Nanobody design against a phosphorelay intermediate protein

The target is a phosphorelay intermediate protein from Dikarya, possibly a single domain of it: MTTLESLPEDVIDIEVFGQLLEMDEEDEREFSQSLVWNYFEQAESTFASMDTALAEKNLQELSTLGHFLKGSSAAVGVIKVRDSCEAMQHYGKQFDADADSPIDEETALSKLTQRLSSVKEEYREAEKVLRTFFGA

The starting nanobody, numbered sequentially along its chain: EVQLVESGGGLVQAGGSLRLSCAASGFTLYGNLVTWYRQAPGKEREWVAAIFSSDLIRYADSVKGRFTISRDNSKNTVYLQMNSLKPEDTAVYYCNVLGLYYPLDDYGYWGQGTQVTVSS

Folding the sequences together gives this model.
Amino acid sequence: MTTLESLPEDVIDIEVFGQLLEMDEEDEREFSQSLVWNYFEQAESTFASMDTALAEKNLQELSTLGHFLKGSSAAVGVIKVRDSCEAMQHYGKQFDADADSPIDEETALSKLTQRLSSVKEEYREAEKVLRTFFGA
Amino acid sequence: EVQLVESGGGLVQAGGSLRLSCAASGFTLYGNLVTWYRQAPGKEREWVAAIFSSDLIRYADSVKGRFTISRDNSKNTVYLQMNSLKPEDTAVYYCNVLGLYYPLDDYGYWGQGTQVTVSS
């Protein structure tokens, strides 16, 4: 059985994820696995909605979806997706948190386009790590 | 506005019962993980019971057979029915929701807690 300490700490927040594992019955992971699989379904649905919102240039919807997936990713301990979604939440409000400055709509859409592509790769990395952890 | 409110705590004799409520407003509890935690003075906070769906319920060993967690979607409320209470169950009980709409500085969402005191 893959151990918690073997998980890459730059991908998975061990303290957060470990709290979910504490709710499993002895020597089984049915409960935590069900939660993580639900997260996978929600994340993939959210990415599809983000694609639609981006095609429609709907910054408000992108900010809302970023905020939602940020929360879901934080709850499971998926660090990179959490951080990318936080940035996207702010881009959707026409703000660049790293530069601490407002940005115009064209710049926000450009940053969202790039970040949506990279966050999907970050998600696939975390998904692979977590599927390997549960042996699926 | 997102809000969680615990209620139903109080003073009860050993062997007695209490029902705690965790009521949510501003979002739907259905589809989220709801966990009851407790913290006795001088001790670490510990999880007590969790519900994700009607089929995915877990209890800590110390409360199995005595406590029952449930959800009423029409009232957007999760309950903790506590039977056969012991002095060791004395603690502040907290409701936590994961997967919630998350304010920037919070990790999940917690209520203020409700005090349960079990006298011998």

All structures here are computer models, and every effect on binding is predicted by scoring them rather than measured.

1. Y102→W ranks about level with the starting design, which remains the template, the best design so far on which each variant is built. In the binder's CDR3, Y102 has no persistent contact, and the larger tryptophan only brushes target H67, K70 and G71. Elsewhere, binder F52 gains target S34 while binder T35 loses target M23. The extra aromatic surface apparently finds little to bury itself against.

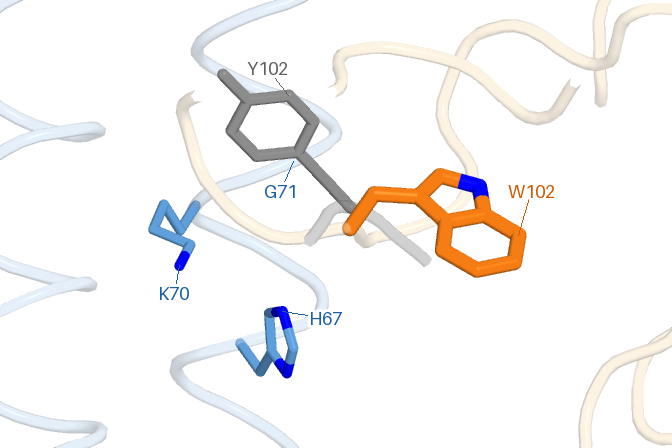
Y102→W beside target H67, K70 and G71, with the old side chain in gray, the new one in orange and target residues in blue. Here and below, any dashes link polar atoms that lie close in one sampled model; a bond that most other predictions lack is treated as absent in the text.

2. Y101→A + Y102→G ranks better and becomes the template. Neither CDR3 tyrosine holds the target consistently, whereas both small replacements graze target F68. In CDR2, binder F52 loses target F31 and binder R58 loses its salt bridge to target E28. Removing two bulky rings may let the loop settle more easily, though such light contacts hardly explain the gain, and neither mutation can be credited alone.

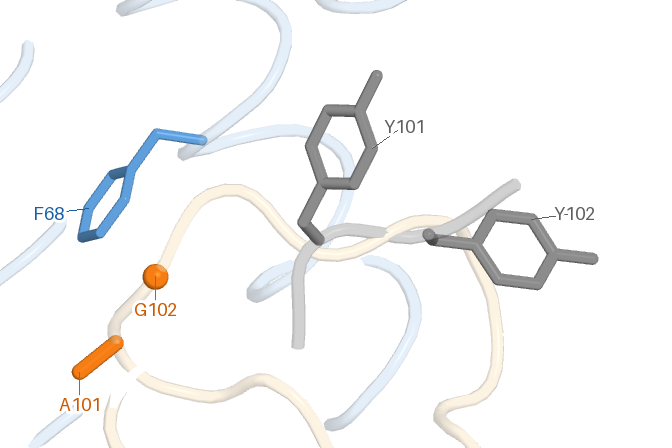
Y101→A + Y102→G near target F68, with the old binder laid onto the new pose.

3. S53→Q leaves the ranking essentially unchanged and is not kept. The CDR2 serine has no regular partner, and glutamine just reaches target N38, while binder F52 regains target F31. Two amide side chains could form a hydrogen bond, but none appears here.

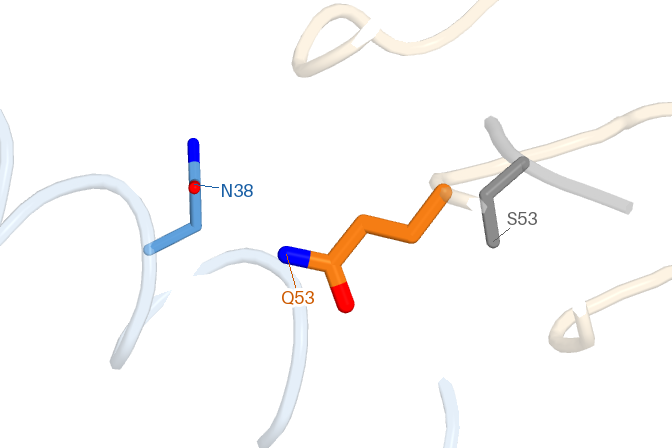
S53→Q next to target N38.

4. F52→L + S54→A is predicted to diminish binding, so the template stays. In CDR2, F52 rests against L35 and N38 on a target helix. Leucine keeps L35 but exchanges N38 for S34, and binder Y107 picks up target A74. Position 54 makes no lasting contact in either form, which makes the lost ring the likelier cause, although the pair does not isolate it.

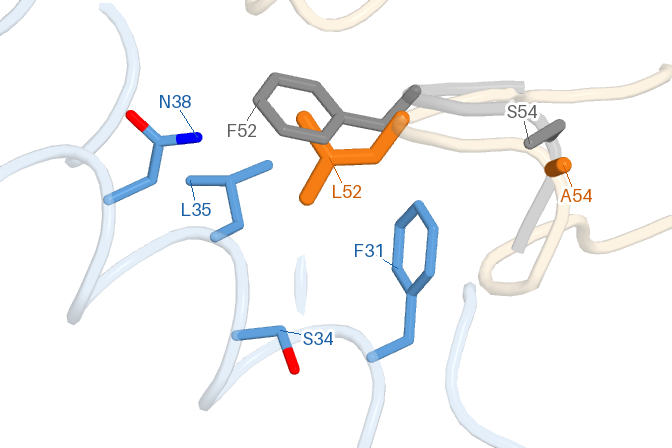
F52→L + S54→A with target F31, S34, L35 and N38.

5. A101→W + D106→Y ranks lower than the template and is dropped. Tryptophan replaces alanine's light touch on target F68 with firmer contact against target Q42, while neither residue at CDR3 position 106 engages the target. A large ring at 101 may suit this partly polar spot poorly, but the lost charge at 106 could also matter.

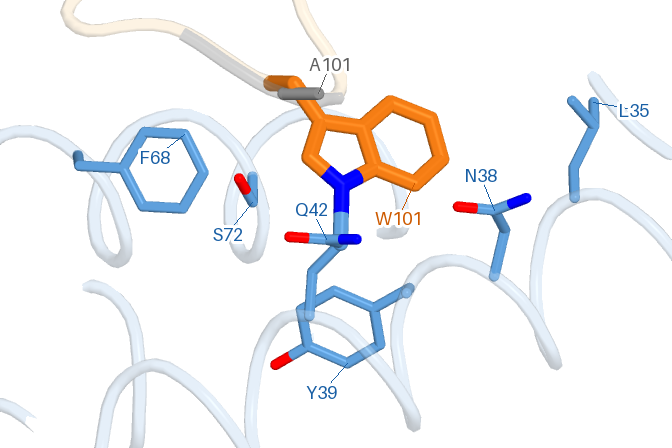
A101→W among target L35, N38, Y39, Q42, F68 and S72.

6. F52→S is inferior by the score and is discarded. Serine gives up target L35 and N38 and lies against target F31, as binder A50 now does too. This single mutation shows that position 52 matters, probably because a small polar side chain cannot cover the leucine and the face of the asparagine as a broad ring can.

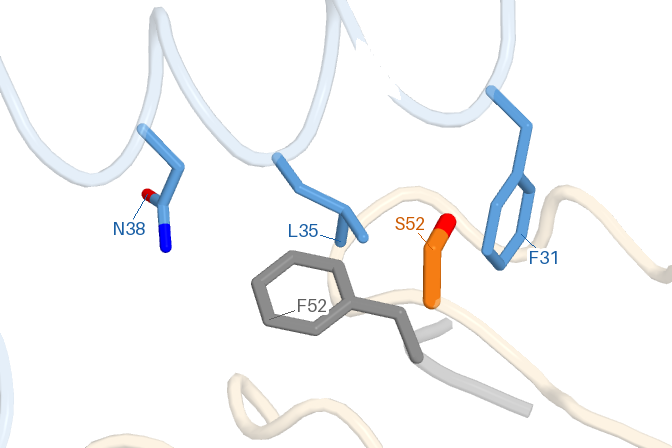
F52→S near target F31, L35 and N38.

7. With F52→A, the design ranks worse, and the template keeps its phenylalanine. Alanine also trades target L35 and N38 for F31, and the nanobody sits differently, with binder Y107 meeting target A75. Since alanine is nonpolar, serine's hydroxyl is unlikely to be the whole problem in variant 6. The shared feature is the missing ring.

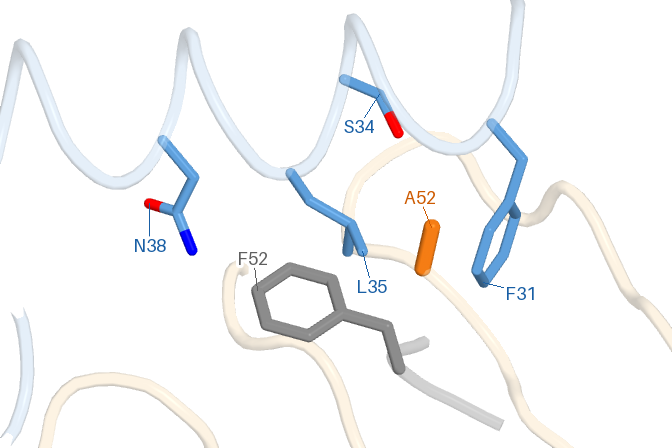
F52→A with target F31, S34, L35 and N38.

8. L98→F + L100→I ranks below the template and is not carried forward. In CDR3, L98 contacts target A75, and phenylalanine extends this to target L20 and L35. Isoleucine skims target F68, where L100 has no stable contact, and binder F52 adds target F31 and S34. These gains do not explain the result: a wider hydrophobic footprint need not be a better fit.

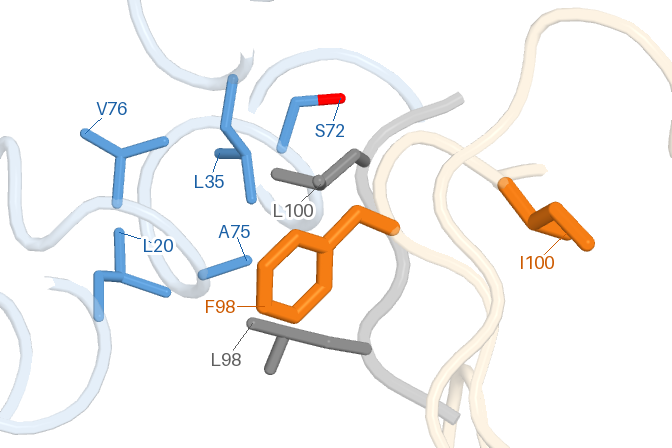
L98→F + L100→I with target L20, L35, S72, A75 and V76.

9. L98→P is predicted to weaken binding and is set aside. Proline touches target A75 just as leucine does, so the contacts offer no explanation. It does restrict the backbone and remove an amide hydrogen, either of which might disturb the base of CDR3.

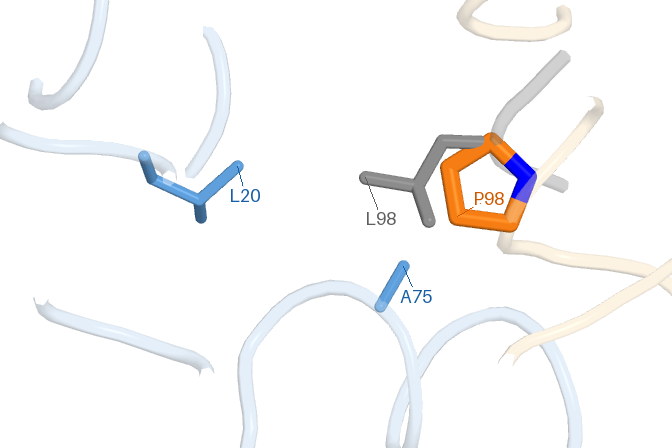
L98→P beside target L20 and A75.

10. Y30→S makes no real difference to the ranking, and the template is unchanged. Neither residue at this CDR1 position holds on to the target, which probably explains the tolerance. New contacts elsewhere, binder L100 with target L35 and binder Y107 with target A74, bring no clear benefit.

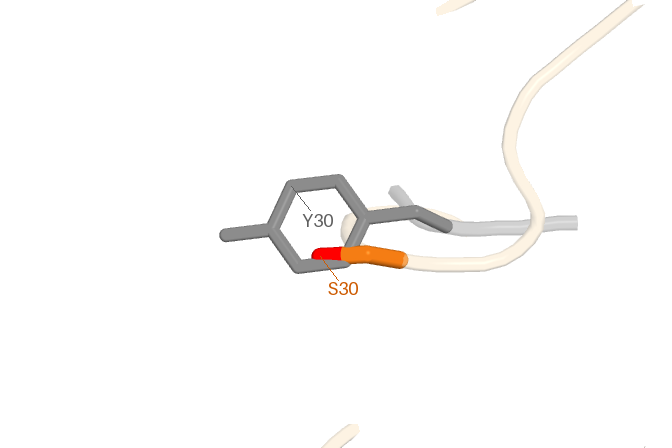
Y30→S, with no target residue close enough to be drawn.

11. F52→L + L104→V ranks worse and is not retained. Leucine at 52 contacts target S34 in place of L35 and N38. In CDR3, the backbone of L104 hydrogen-bonds to target H67, while valine loses that bond and leans on target G71. Branching close to the backbone may alter the loop's shape, but either mutation could account for the drop.

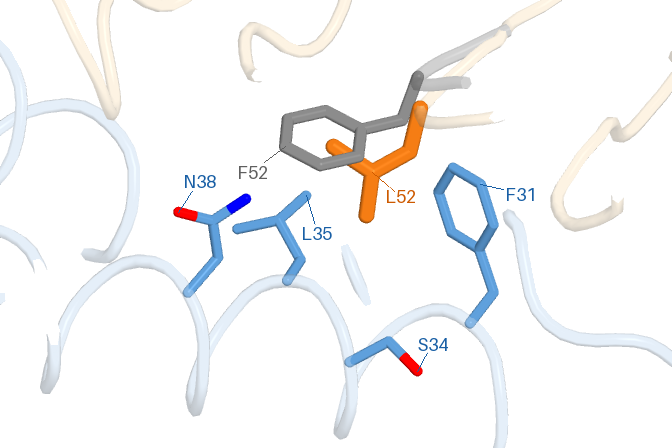
F52→L near target F31, S34, L35 and N38.

12. For D105→Y, the score is inferior, so aspartate stays. This CDR3 residue has no dependable contact in the template. Tyrosine lies against target H67, and binder Y107 gains target A74, so the contacts do not account for the decline. The small acidic side chain may be better for the loop's shape or its exposure to water.

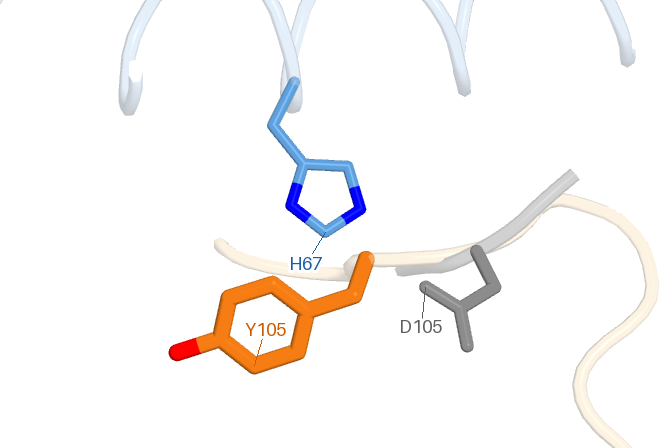
D105→Y beside target H67.

13. F52→L + I57→T ranks lower, leaving the template in place. Leucine moves from target L35 and N38 to F31, and threonine loses the slight contact that CDR2 residue I57 has with F31. The binder is repositioned, bringing its A50 against F31 too. Leucine at 52 has now ranked worse with three different partner mutations, each time losing target N38, which suggests that hydrophobicity alone cannot replace the ring.

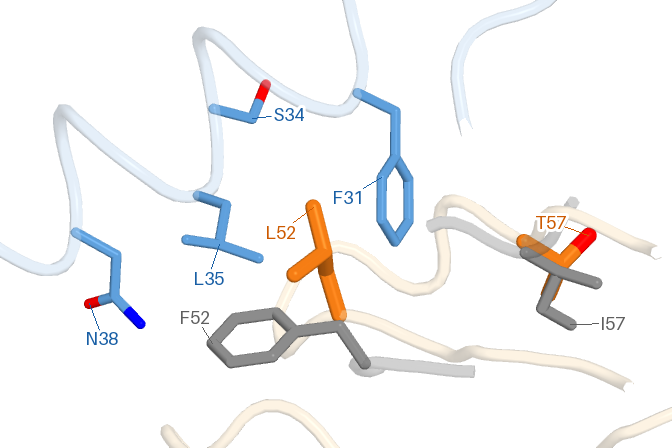
F52→L + I57→T with target F31, S34, L35 and N38.

14. G99→F + A101→F is predicted to diminish binding and is left behind. In CDR3, G99 forms a backbone-to-backbone hydrogen bond with target S72. Phenylalanine loses it and only grazes target G71, S72 and A75, although the backbone of binder L100 now bonds to S72. F101 contacts target N38, Q42 and F68, and binder L33 gains target M23. Glycine may permit a close approach that a ring obstructs, and bulk at 101 may also contribute, as suspected in variant 5.

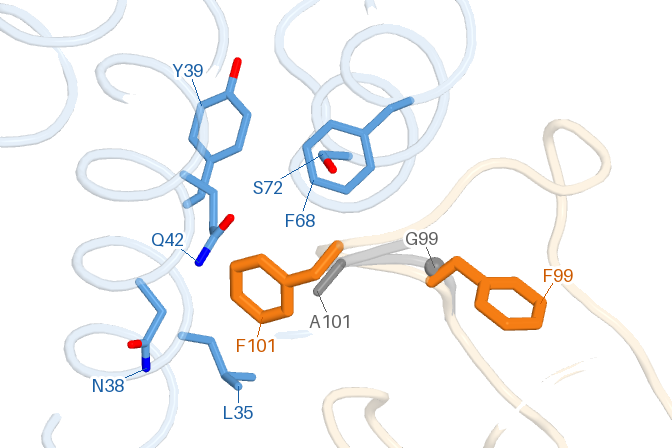
G99→F + A101→F among target L35, N38, Y39, Q42, F68 and S72.

15. L33→Y ranks worse, and the template retains leucine. In CDR1, L33 sits against target F31 and L35. Tyrosine keeps both, adds S34 and N38, and hydrogen-bonds to the backbone of S34 and L35. However, the binding orientation changes: binder A50 and L98 gain target F31 and L35 respectively, while binder F52 loses L35 and N38. The new ring seems to compete with F52 for the same surface.

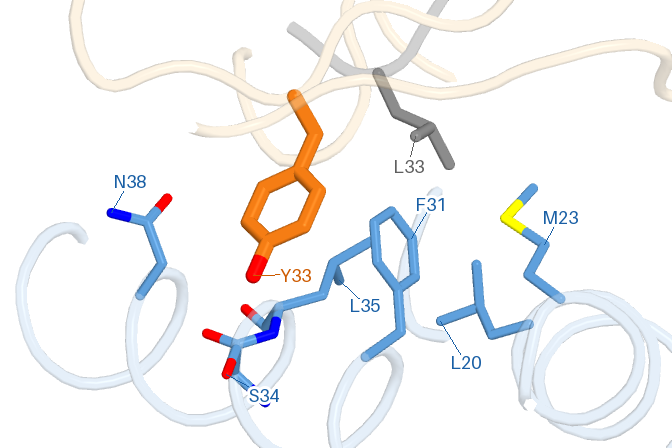
L33→Y with target L20, M23, F31, S34, L35 and N38.

16. G108→N is predicted to boost binding and becomes the template. The CDR3 glycine has no consistent contact, and asparagine only brushes target Q19. The larger change is next door, where binder Y107 now nestles against target V16, A74 and A75. Replacing a flexible glycine may steady the loop and present the tyrosine to this small hydrophobic patch.

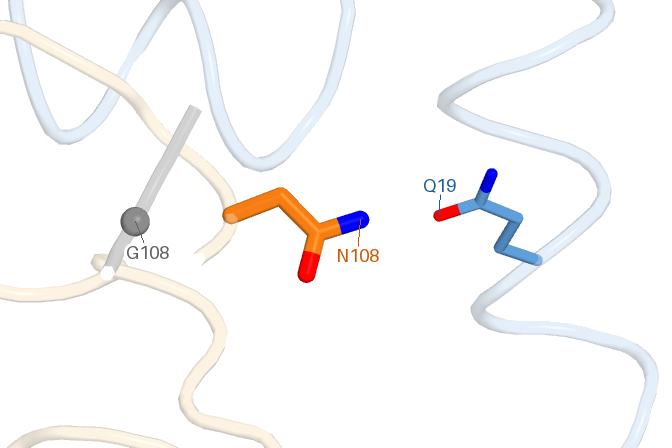
G108→N near target Q19.

17. L33→F + L98→F ranks far worse than the new template and is discarded. Position 33 goes from target M23 and F31 to F31, S34, L35 and N38, while position 98 leaves target A75 for L20, M23 and L35. The nanobody reorients, and its Y107 gains target R82 but loses V16. Binder T35 and L100 also lose target M23 and A75 respectively. Together, the rings probably crowd the interface, consistent with variants 8 and 15.

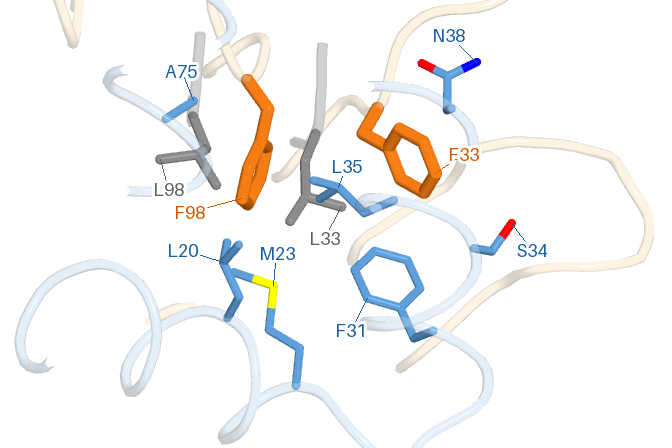
L33→F + L98→F with target L20, M23, F31, S34, L35, N38 and A75.

18. L98→R + P103→L ranks higher and is adopted as the template. Arginine keeps leucine's contact with target A75, adds L20, and hydrogen-bonds to target Q19 and the backbone of V16 and A75. Unlike phenylalanine or proline, it offers a flexible hydrocarbon stem with a tip that donates hydrogen bonds, plausibly suiting this mixed surface. Also in CDR3, L103 keeps proline's contact with target H67 and adds F68. Either mutation or both may supply the gain.

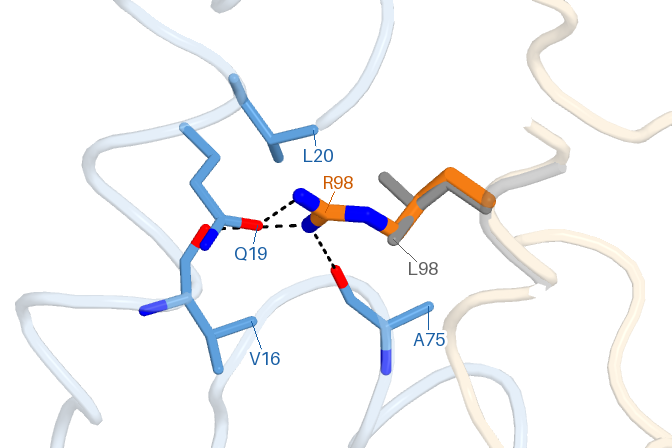
L98→R among target V16, Q19, L20 and A75.

Variant 18 is the best design overall. It carries L98→R + Y101→A + Y102→G + P103→L + G108→N, ranks far better than the start, and has a confidently predicted interface.

Its sequence: EVQLVESGGGLVQAGGSLRLSCAASGFTLYGNLVTWYRQAPGKEREWVAAIFSSDLIRYADSVKGRFTISRDNSKNTVYLQMNSLKPEDTAVYYCNVRGLAGLLDDYNYWGQGTQVTVSS

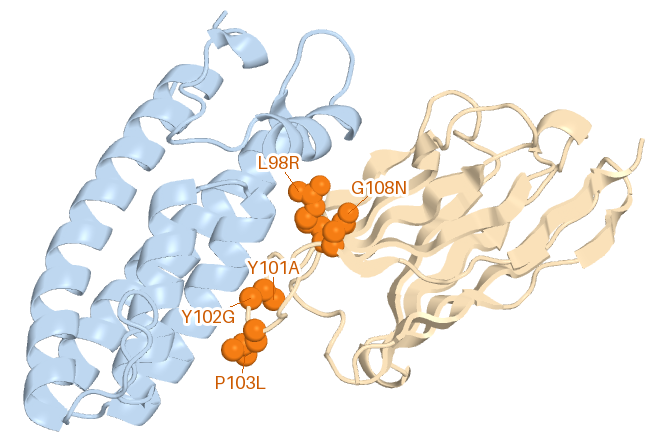
The whole final complex, with the target in pale blue, the binder in pale orange and side chains that differ from the start as orange spheres.

The predictions favor a binder that covers the target's helical M23, F31, L35 and N38 with well-matched side chains. The clearest preference is for phenylalanine at binder position 52, against target L35 and N38, with a compact leucine at 33 against target M23 and F31. Binder T35, W47 and A50 also cover M23, and binder L56 and R58 cover F31. At the edge, binder K64 forms a salt bridge with target E25, while binder D61 puts a like charge near it, and neither position has been varied.

In CDR3, the favored arrangement has a long hydrogen-bond donor, R98, reaching target V16, Q19 and A75, and an aromatic Y107 over target V16, A74 and A75, apparently supported by binder N108. Binder L100 contacts target L35 and A75 and bonds through its backbone to target Q42. Binder L103 covers target H67 and F68, and binder D105 hydrogen-bonds to H67. Small residues at 99, 101 and 102 complete the loop, though the evidence for them comes from paired mutations.

The predictions argue against shrinking binder F52, placing proline at 98, or adding rings at 33 and 105. Rings at 98, 99 and 101 are also suspect, though tried only alongside other mutations. On this target, added bulk often makes new contacts yet ranks worse, so the favored side chains are those that fit without displacing their neighbors.